Biochemist: A phenylalanine juts from one helix of the site on our target, bacteriohemerythrin from Dechloromonas. The binder is a 93-residue minibinder.

Target: MTEQVVVPLTGIEEIDQQHTQLVKCLDDLQDYIGSSYGFAAGFTALNTLMDYTRFHFAFEEQLLGQWNYPHLDNHIAEHKAIADDVAALWDGIEAGQEIDEKMVQTIRGWILDHIKAEDLQYANFLADSALP

Starting binder: SIEEEKKESEKIVREIKRIYMRIAKLFKKVRKDPKLLKKSKKEFRKFLKEVRKNKKKVIKFLEKYPDSEFNDEMEIHLAFLELLEKKILEKLQ

The two are predicted to dock like this:
């Protein structure tokens, strides 16, 4: 069991709302583990998580592009790596693997580590650059 | 009655799971050997029909029992079947 980690706030309202929604998707996925209809709920919930992750990453990349964030290319590469890893887990689900605790904690780790390492970095950049 | 609704919902869910497990085997086979996709399209079309038939069963349950305590589960399965249908259609292009 992984220790619950508080989702760090960037201070950017739309981003923080999207991060909260990502964590909610992960919690929903976890809640369906072991239920009698978990195969259907897990399949659908993981697809929803994948779709929302892609939306969120695209939103961030567009926003950072508008700000001329100097590390945008690295941020895009990190997003692609996570998306590819989640897509690989999706391939297993599509082939009949059931959602389990390890899978959910793995995805949760990828997303939260990214937020802590990369999203807070751009948030600090914007706070330092926000001058009257 | 609640017992009749439960038995009907459970029967629908068992059929959906049975169909899913068969489709999942086909998805796995094509993933391991993509050359099989063209030869598997007739089988994907057969599964598409089975998925659509089961969507209708879920919809009929929801219409027959609009206040059933099992409708949240049925809605979950309808969403699953809609997604499964989309995934099969992607293979058929």
């Amino acid at each position: 069991m992984t220790e619950q980690v508080v989702v760090p706030l960037t201070g950017i309202e739309e981003i923080d709302q999207q991060h909260t929604q990502l964590v909610k998707c992960l919690d929903d996925l976890q809640d369906y583990i072991g239920s009698s209809y978990g195969f259907a709920a897990g399949f659908t919930a993981l697809n929803t998580l994948m779709d929302y992750t892609r939306f969120h990453f695209a939103f961030e990349e567009q926003l950072l592009g508008q700000w001329n964030y100097p590390h945008l290319d690295n941020h895009i590469a990190e997003h692609k790596a996570i998306a590819d890893d989640v897509a690989a887990l999706w391939d297993g689900i599509e082939a009949g693997q059931e959602i389990d605790e390890k899978m959910v904690q793995t995805i949760r780790g990828w997303i939260l580590d990214h937020i802590k390492a990369e999203d807070l970095q751009y948030a600090n950049f914007l706070a330092d650059s926000a001058l009257p | 009655s609640i017992e009749e609704e439960k038995k009907e919902s459970e029967k629908i869910v068992r059929e959906i799971k049975r169909i899913y497990m068969r489709i999942a085997k086909l998805f796995k086979k094509v993933r391991k050997d993509p050359k099989l996709l063209k030869k598997s399209k007739k089988e994907f079309r057969k599964f598409l029909k089975e998925v659509r038939k089961n969507k209708k069963k879920v919809i009929k349950f929801l219409e027959k029992y609009p206040d059933s305590e099992f409708n949240d589960e049925m809605e979950i399965h309808l969403a699953f079947l809609e997604l499964l249908e989309k995934k099969i259609l992607e293979k058929l292009q």

Structural biologist: That is target F39, flanked by Y37 and F43, with W90 to A95 on a neighboring helix. The binder presents its first and third helices. Every structure and binding verdict here is computed, not measured.

Biochemist: Binder A24 rests against target A95. Is A24Q expected to keep, gain or lose binding?

Structural biologist: It likely loses binding. The glutamine hydrogen-bonds to the backbone of target I93, but binder F27 leaves target E94, which may outweigh the new bond.

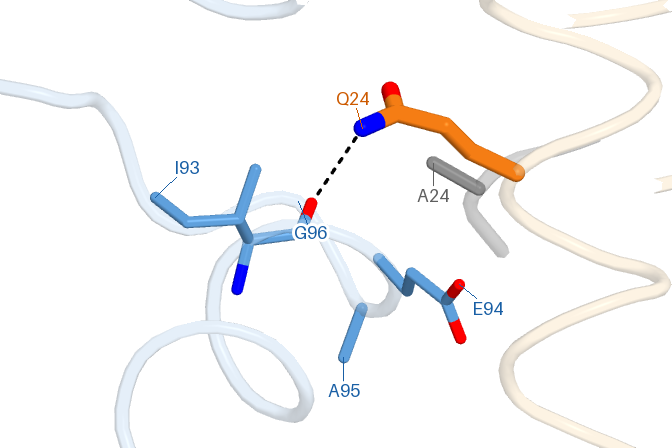
A24Q near target I93 to G96, with the old side chain gray, the new orange and target residues blue. Here and below, any dashes link polar atoms that lie close in one sampled model; the discussion ignores those that don't recur across predictions.

Biochemist: Does F27M, replacing that ring against target E94, hurt or help?

Structural biologist: It hurts, by prediction. Methionine only grazes E94, so a flat ring may cover it better.

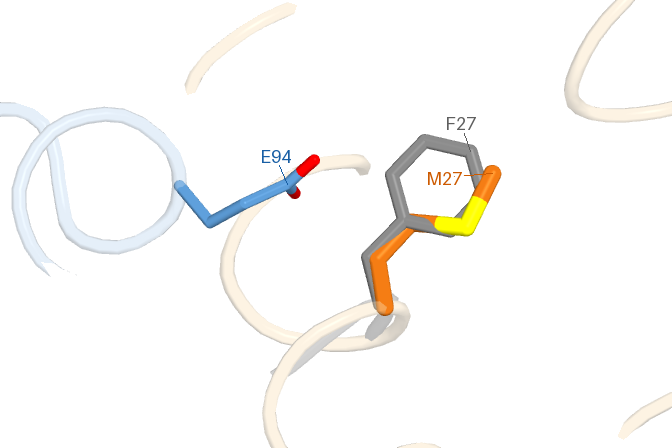
F27M beside target E94, with the old binder overlaid on the new pose.

Biochemist: Binder I16 touches target F39, and K28 touches target A95. Would I16L/K28R bind better or worse than the incumbent?

Structural biologist: Far worse, as modelled. No reliable docking emerges, so contacts cannot assign blame.

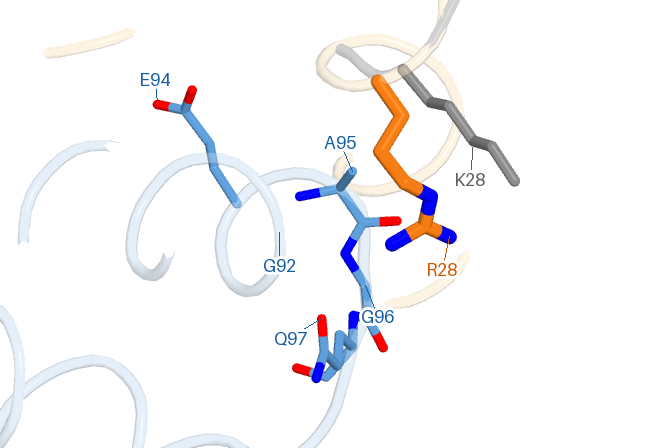
K28R near target E94 to Q97, overlaid on the earlier pose.

Biochemist: Binder L83 meets target F43 and N47, while L84 brushes F43. Does L83I/L84F at least match the incumbent?

Structural biologist: It is predicted to fall far short, with uncertain placement. Branching near the backbone or added bulk could crowd F43, but the edits are not separated.

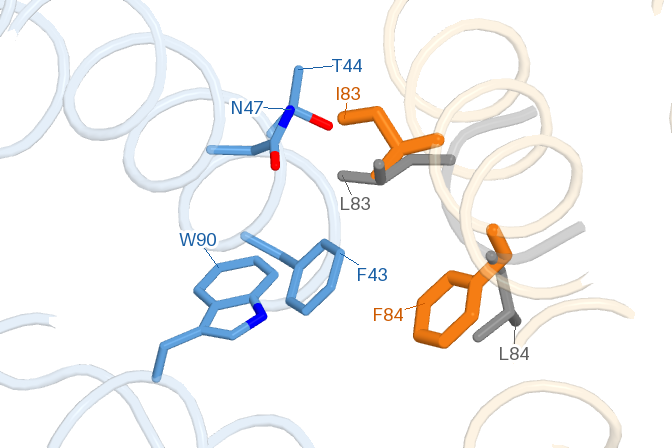
L83I/L84F near target F43, T44, N47 and W90.

Biochemist: Binder R31 forms salt bridges with target D91 and E94 and bonds to D91's backbone. What does K28M/R31H, which also replaces the lysine on target A95, do to affinity?

Structural biologist: Predicted affinity drops sharply, leaving no trustworthy pose. Histidine may not reach that backbone, though methionine could also be responsible.

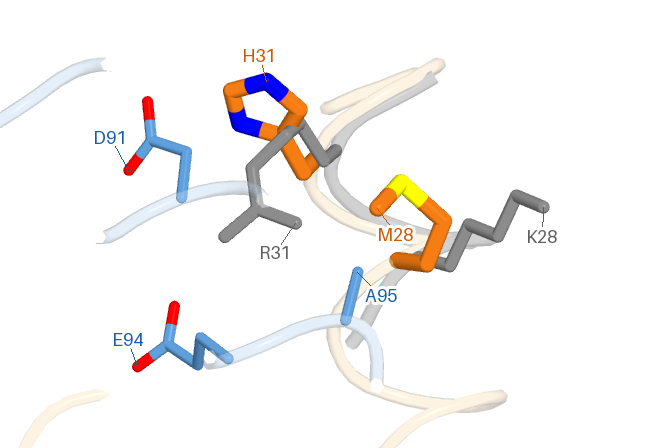
K28M/R31H near target D91, E94 and A95, overlaid on the earlier pose.

Biochemist: Binder K17 lies along target F39. Does K17Y make a better or worse binder?

Structural biologist: A worse one, computationally. Tyrosine still touches F39, but binder F27 loses target E94, perhaps because the ring shifts the helix.

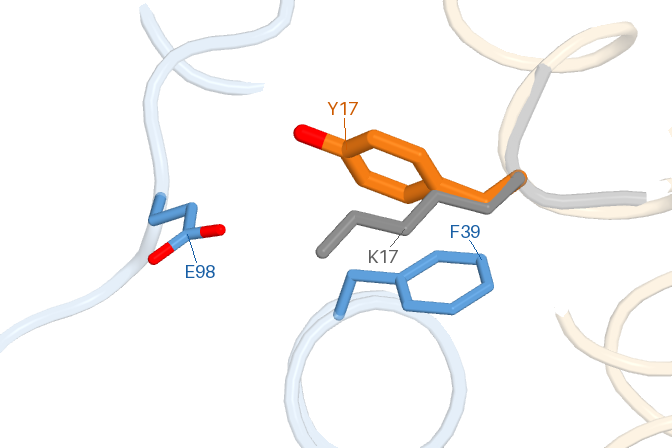
K17Y near target F39 and E98.

Biochemist: Binder Y20 contacts target F39 and F43 and bonds to I93's backbone. Does Y20T/L83Y, also replacing the leucine on target F43 and N47, gain or lose binding?

Structural biologist: A large loss is expected, and the pose is unresolved. Threonine may leave a hollow, or tyrosine may overfill the leucine's place.

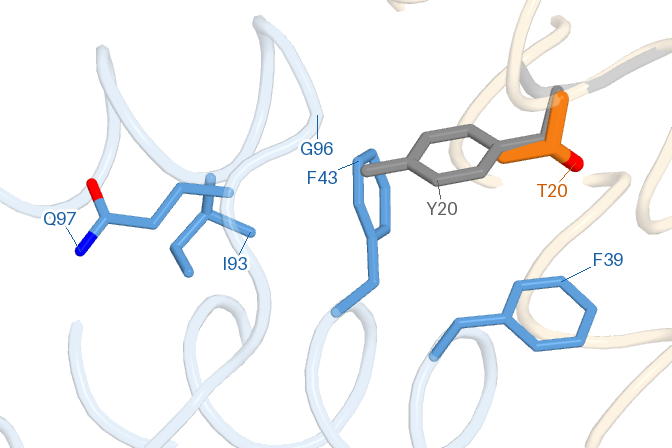
Y20T near target F39, F43 and I93, overlaid on the earlier pose.

Biochemist: Does changing only that leucine, with L83N, help or hurt?

Structural biologist: It hurts badly in the prediction, which finds no convincing complex. Target F43 probably needs a nonpolar neighbor here, and the earlier variants hint that shape matters too.

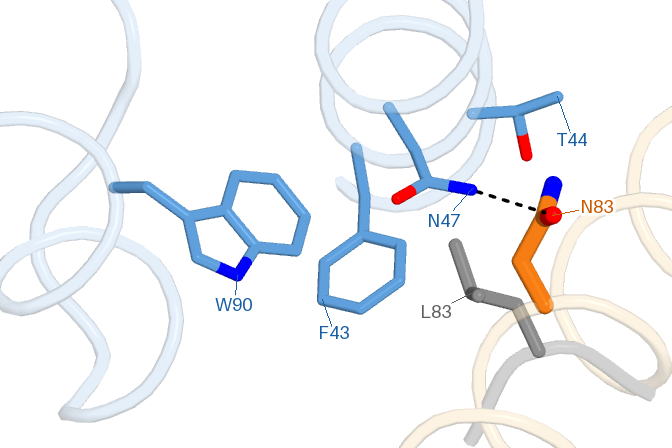
L83N near target F43, T44, N47 and W90.

Biochemist: Binder K87 leans on target W90, as K17 does on target F39. Is K17W/K87Y better or worse than the incumbent?

Structural biologist: Much worse, as computed, with no dependable pose. Rigid rings may fit poorly where flexible lysines lay, though either edit could be the cause.

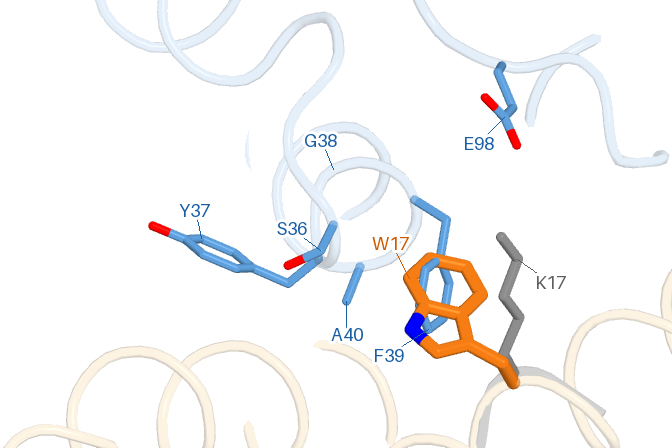
K17W near target S36 to A40 and E98, overlaid on the earlier pose.

Biochemist: K28R/R31S changes the binder's contacts with target A95, D91 and E94. Does it clear the incumbent's bar?

Structural biologist: It misses widely in the model, and its docking is doubtful. Serine may be too short for D91, but it is not isolated.

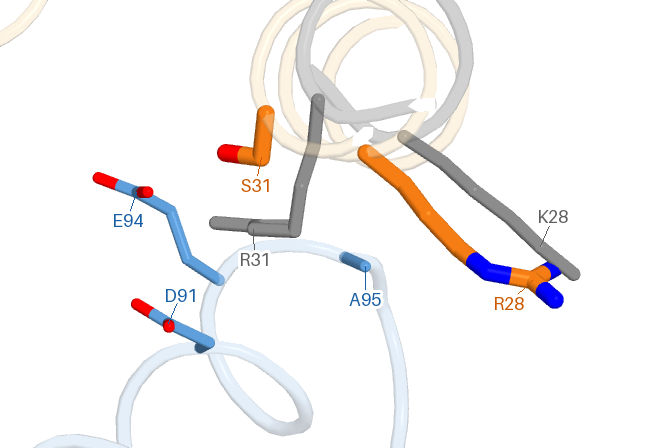
K28R/R31S near target D91, E94 and A95, overlaid on the earlier pose.

Biochemist: What does R31Q alone do to affinity, given arginine's salt bridges to target D91 and E94?

Structural biologist: It raises predicted affinity and becomes the incumbent. Glutamine keeps the packing and backbone bond at D91 and hydrogen-bonds to E94. Reach and hydrogen bonding apparently matter more than charge.

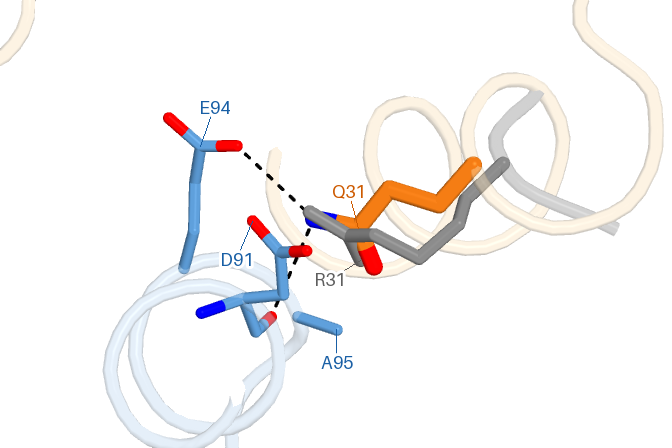
R31Q near target D91, E94 and A95.

Biochemist: Binder Y20 touches target F39, F43 and I93's backbone, and A24 touches target A95. Does Y20F/A24Q make a better or worse binder?

Structural biologist: A better one, by prediction, and both edits carry forward. F20 keeps the aromatic contacts, while Q24 takes over the I93 bond and packs against target E94 and G96. Binder V13 reaches target F39, though Q31 loses its E94 bond. Removing the hydroxyl may free I93 for glutamine, explaining A24Q's earlier loss, but R31Q has also arrived since.

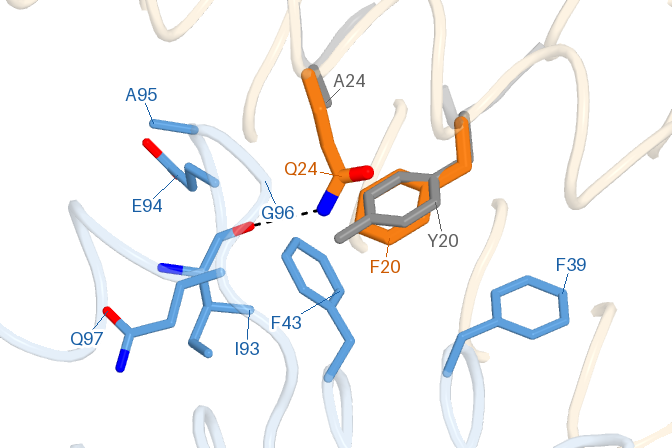
Y20F/A24Q near target F39, F43 and I93 to Q97.

Biochemist: Binder F27 covers target E94, and H77 meets target Y37 and A40. Should F27H/H77Y keep, gain or lose binding?

Structural biologist: It likely gains, and becomes the incumbent. H27 stays on E94, while Y77 adds target F39. Binder L84 settles against target F43 and K87 bonds to target N47, although V13 leaves F39 and I76 leaves A40. Broader aromatic packing may help, but neither edit earns sole credit.

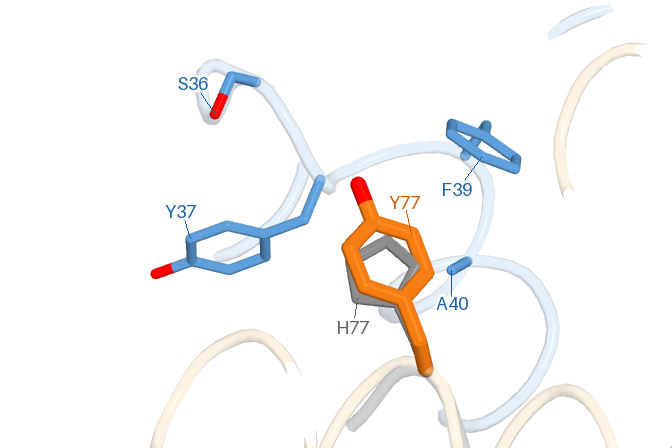
H77Y near target S36, Y37, F39 and A40.

Biochemist: Binder K28 still rests on target A95. Does K28R alone hurt or help?

Structural biologist: Neither, as modelled, so lysine stays. Arginine adds a bond to A95's backbone without evident benefit. That casts suspicion on its earlier partners, I16L and R31S, although the background has changed.

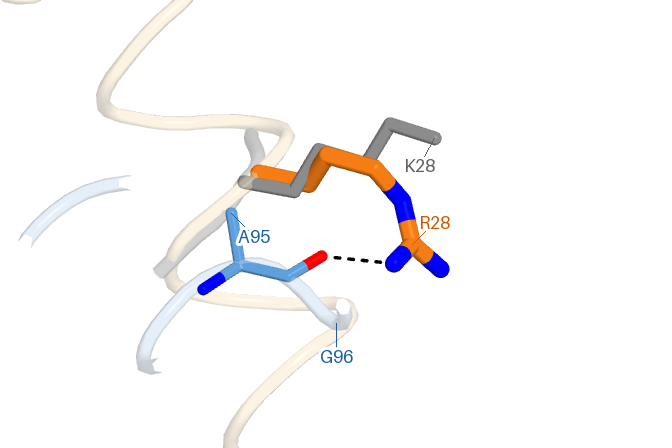
K28R near target A95 and G96.

Biochemist: Binder E73 touches target Y37, and K17 touches target F39. Would K17R/E73L bind better or worse than the incumbent?

Structural biologist: Worse, by prediction. Both contacts persist and binder I76 regains target A40, but Y77 loses Y37. Leucine may disturb the packing around that ring.

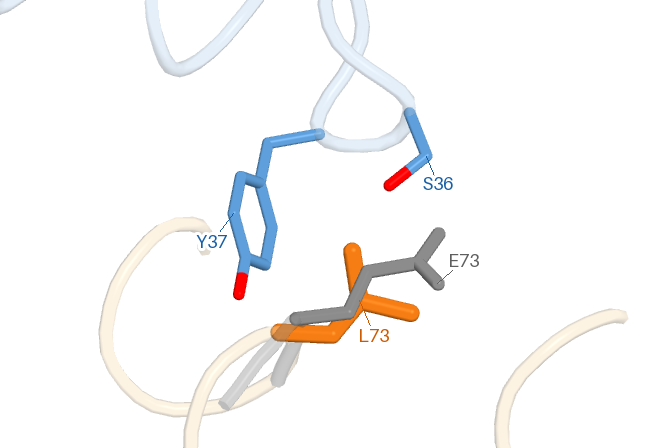
E73L near target S36 and Y37.

Biochemist: Does K17R/E73D, at those same contacts, meet the incumbent's standard?

Structural biologist: It is predicted to roughly match it, so the incumbent stays. R17 touches target F39 and D73 touches target Y37. Only position 73 differs from the previous trial, suggesting that an acid suits it better than leucine.

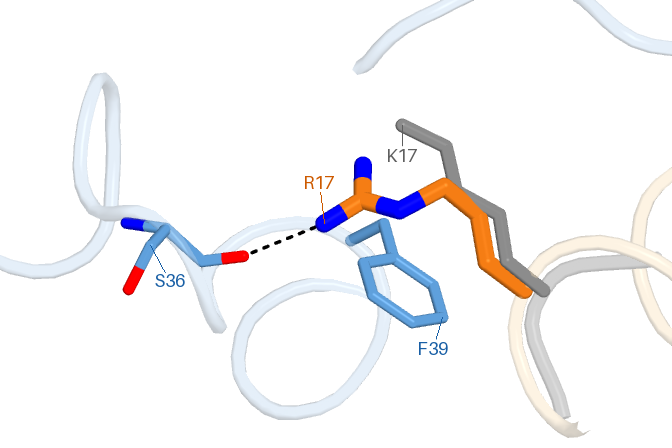
K17R near target S36 and F39.

Biochemist: Which design is best overall?

Structural biologist: The one carrying Y20F/A24Q/F27H/R31Q/H77Y, with a confidently modelled interface and far better predicted binding than the start: SIEEEKKESEKIVREIKRIFMRIQKLHKKVQKDPKLLKKSKKEFRKFLKEVRKNKKKVIKFLEKYPDSEFNDEMEIYLAFLELLEKKILEKLQ

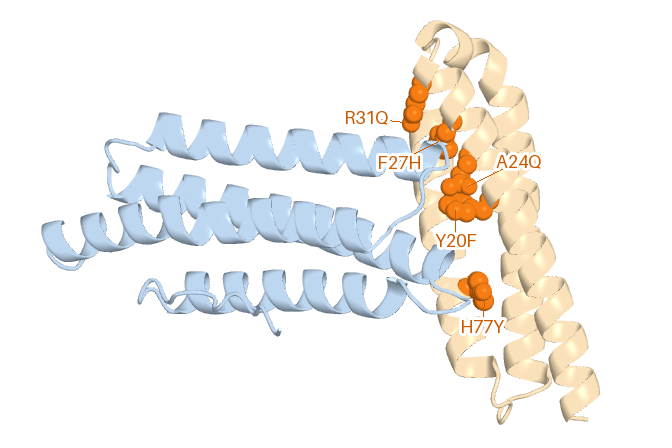
The final complex, with the target pale blue, the binder pale orange and changed side chains as orange spheres.

Biochemist: What does this target want from a binder?

Structural biologist: The predictions favor rings at binder 20, 77 and the unedited 80 around target F39, with leucines at 83 and 84 against target F43. Along target D91 to G96, they favor backbone-bonding glutamines at binder 31 and 24, the latter paired with F20, and a ring at 27. Long basic side chains suit binder 17 and 28, lysine at 87 reaches target N47 and W90, and an acid suits binder 73.

They disfavor asparagine at binder 83, methionine at 27, aromatics at 17 and leucine at 73. Shrinking 20 or shortening 31 beyond glutamine looks risky, though that evidence comes only from paired edits.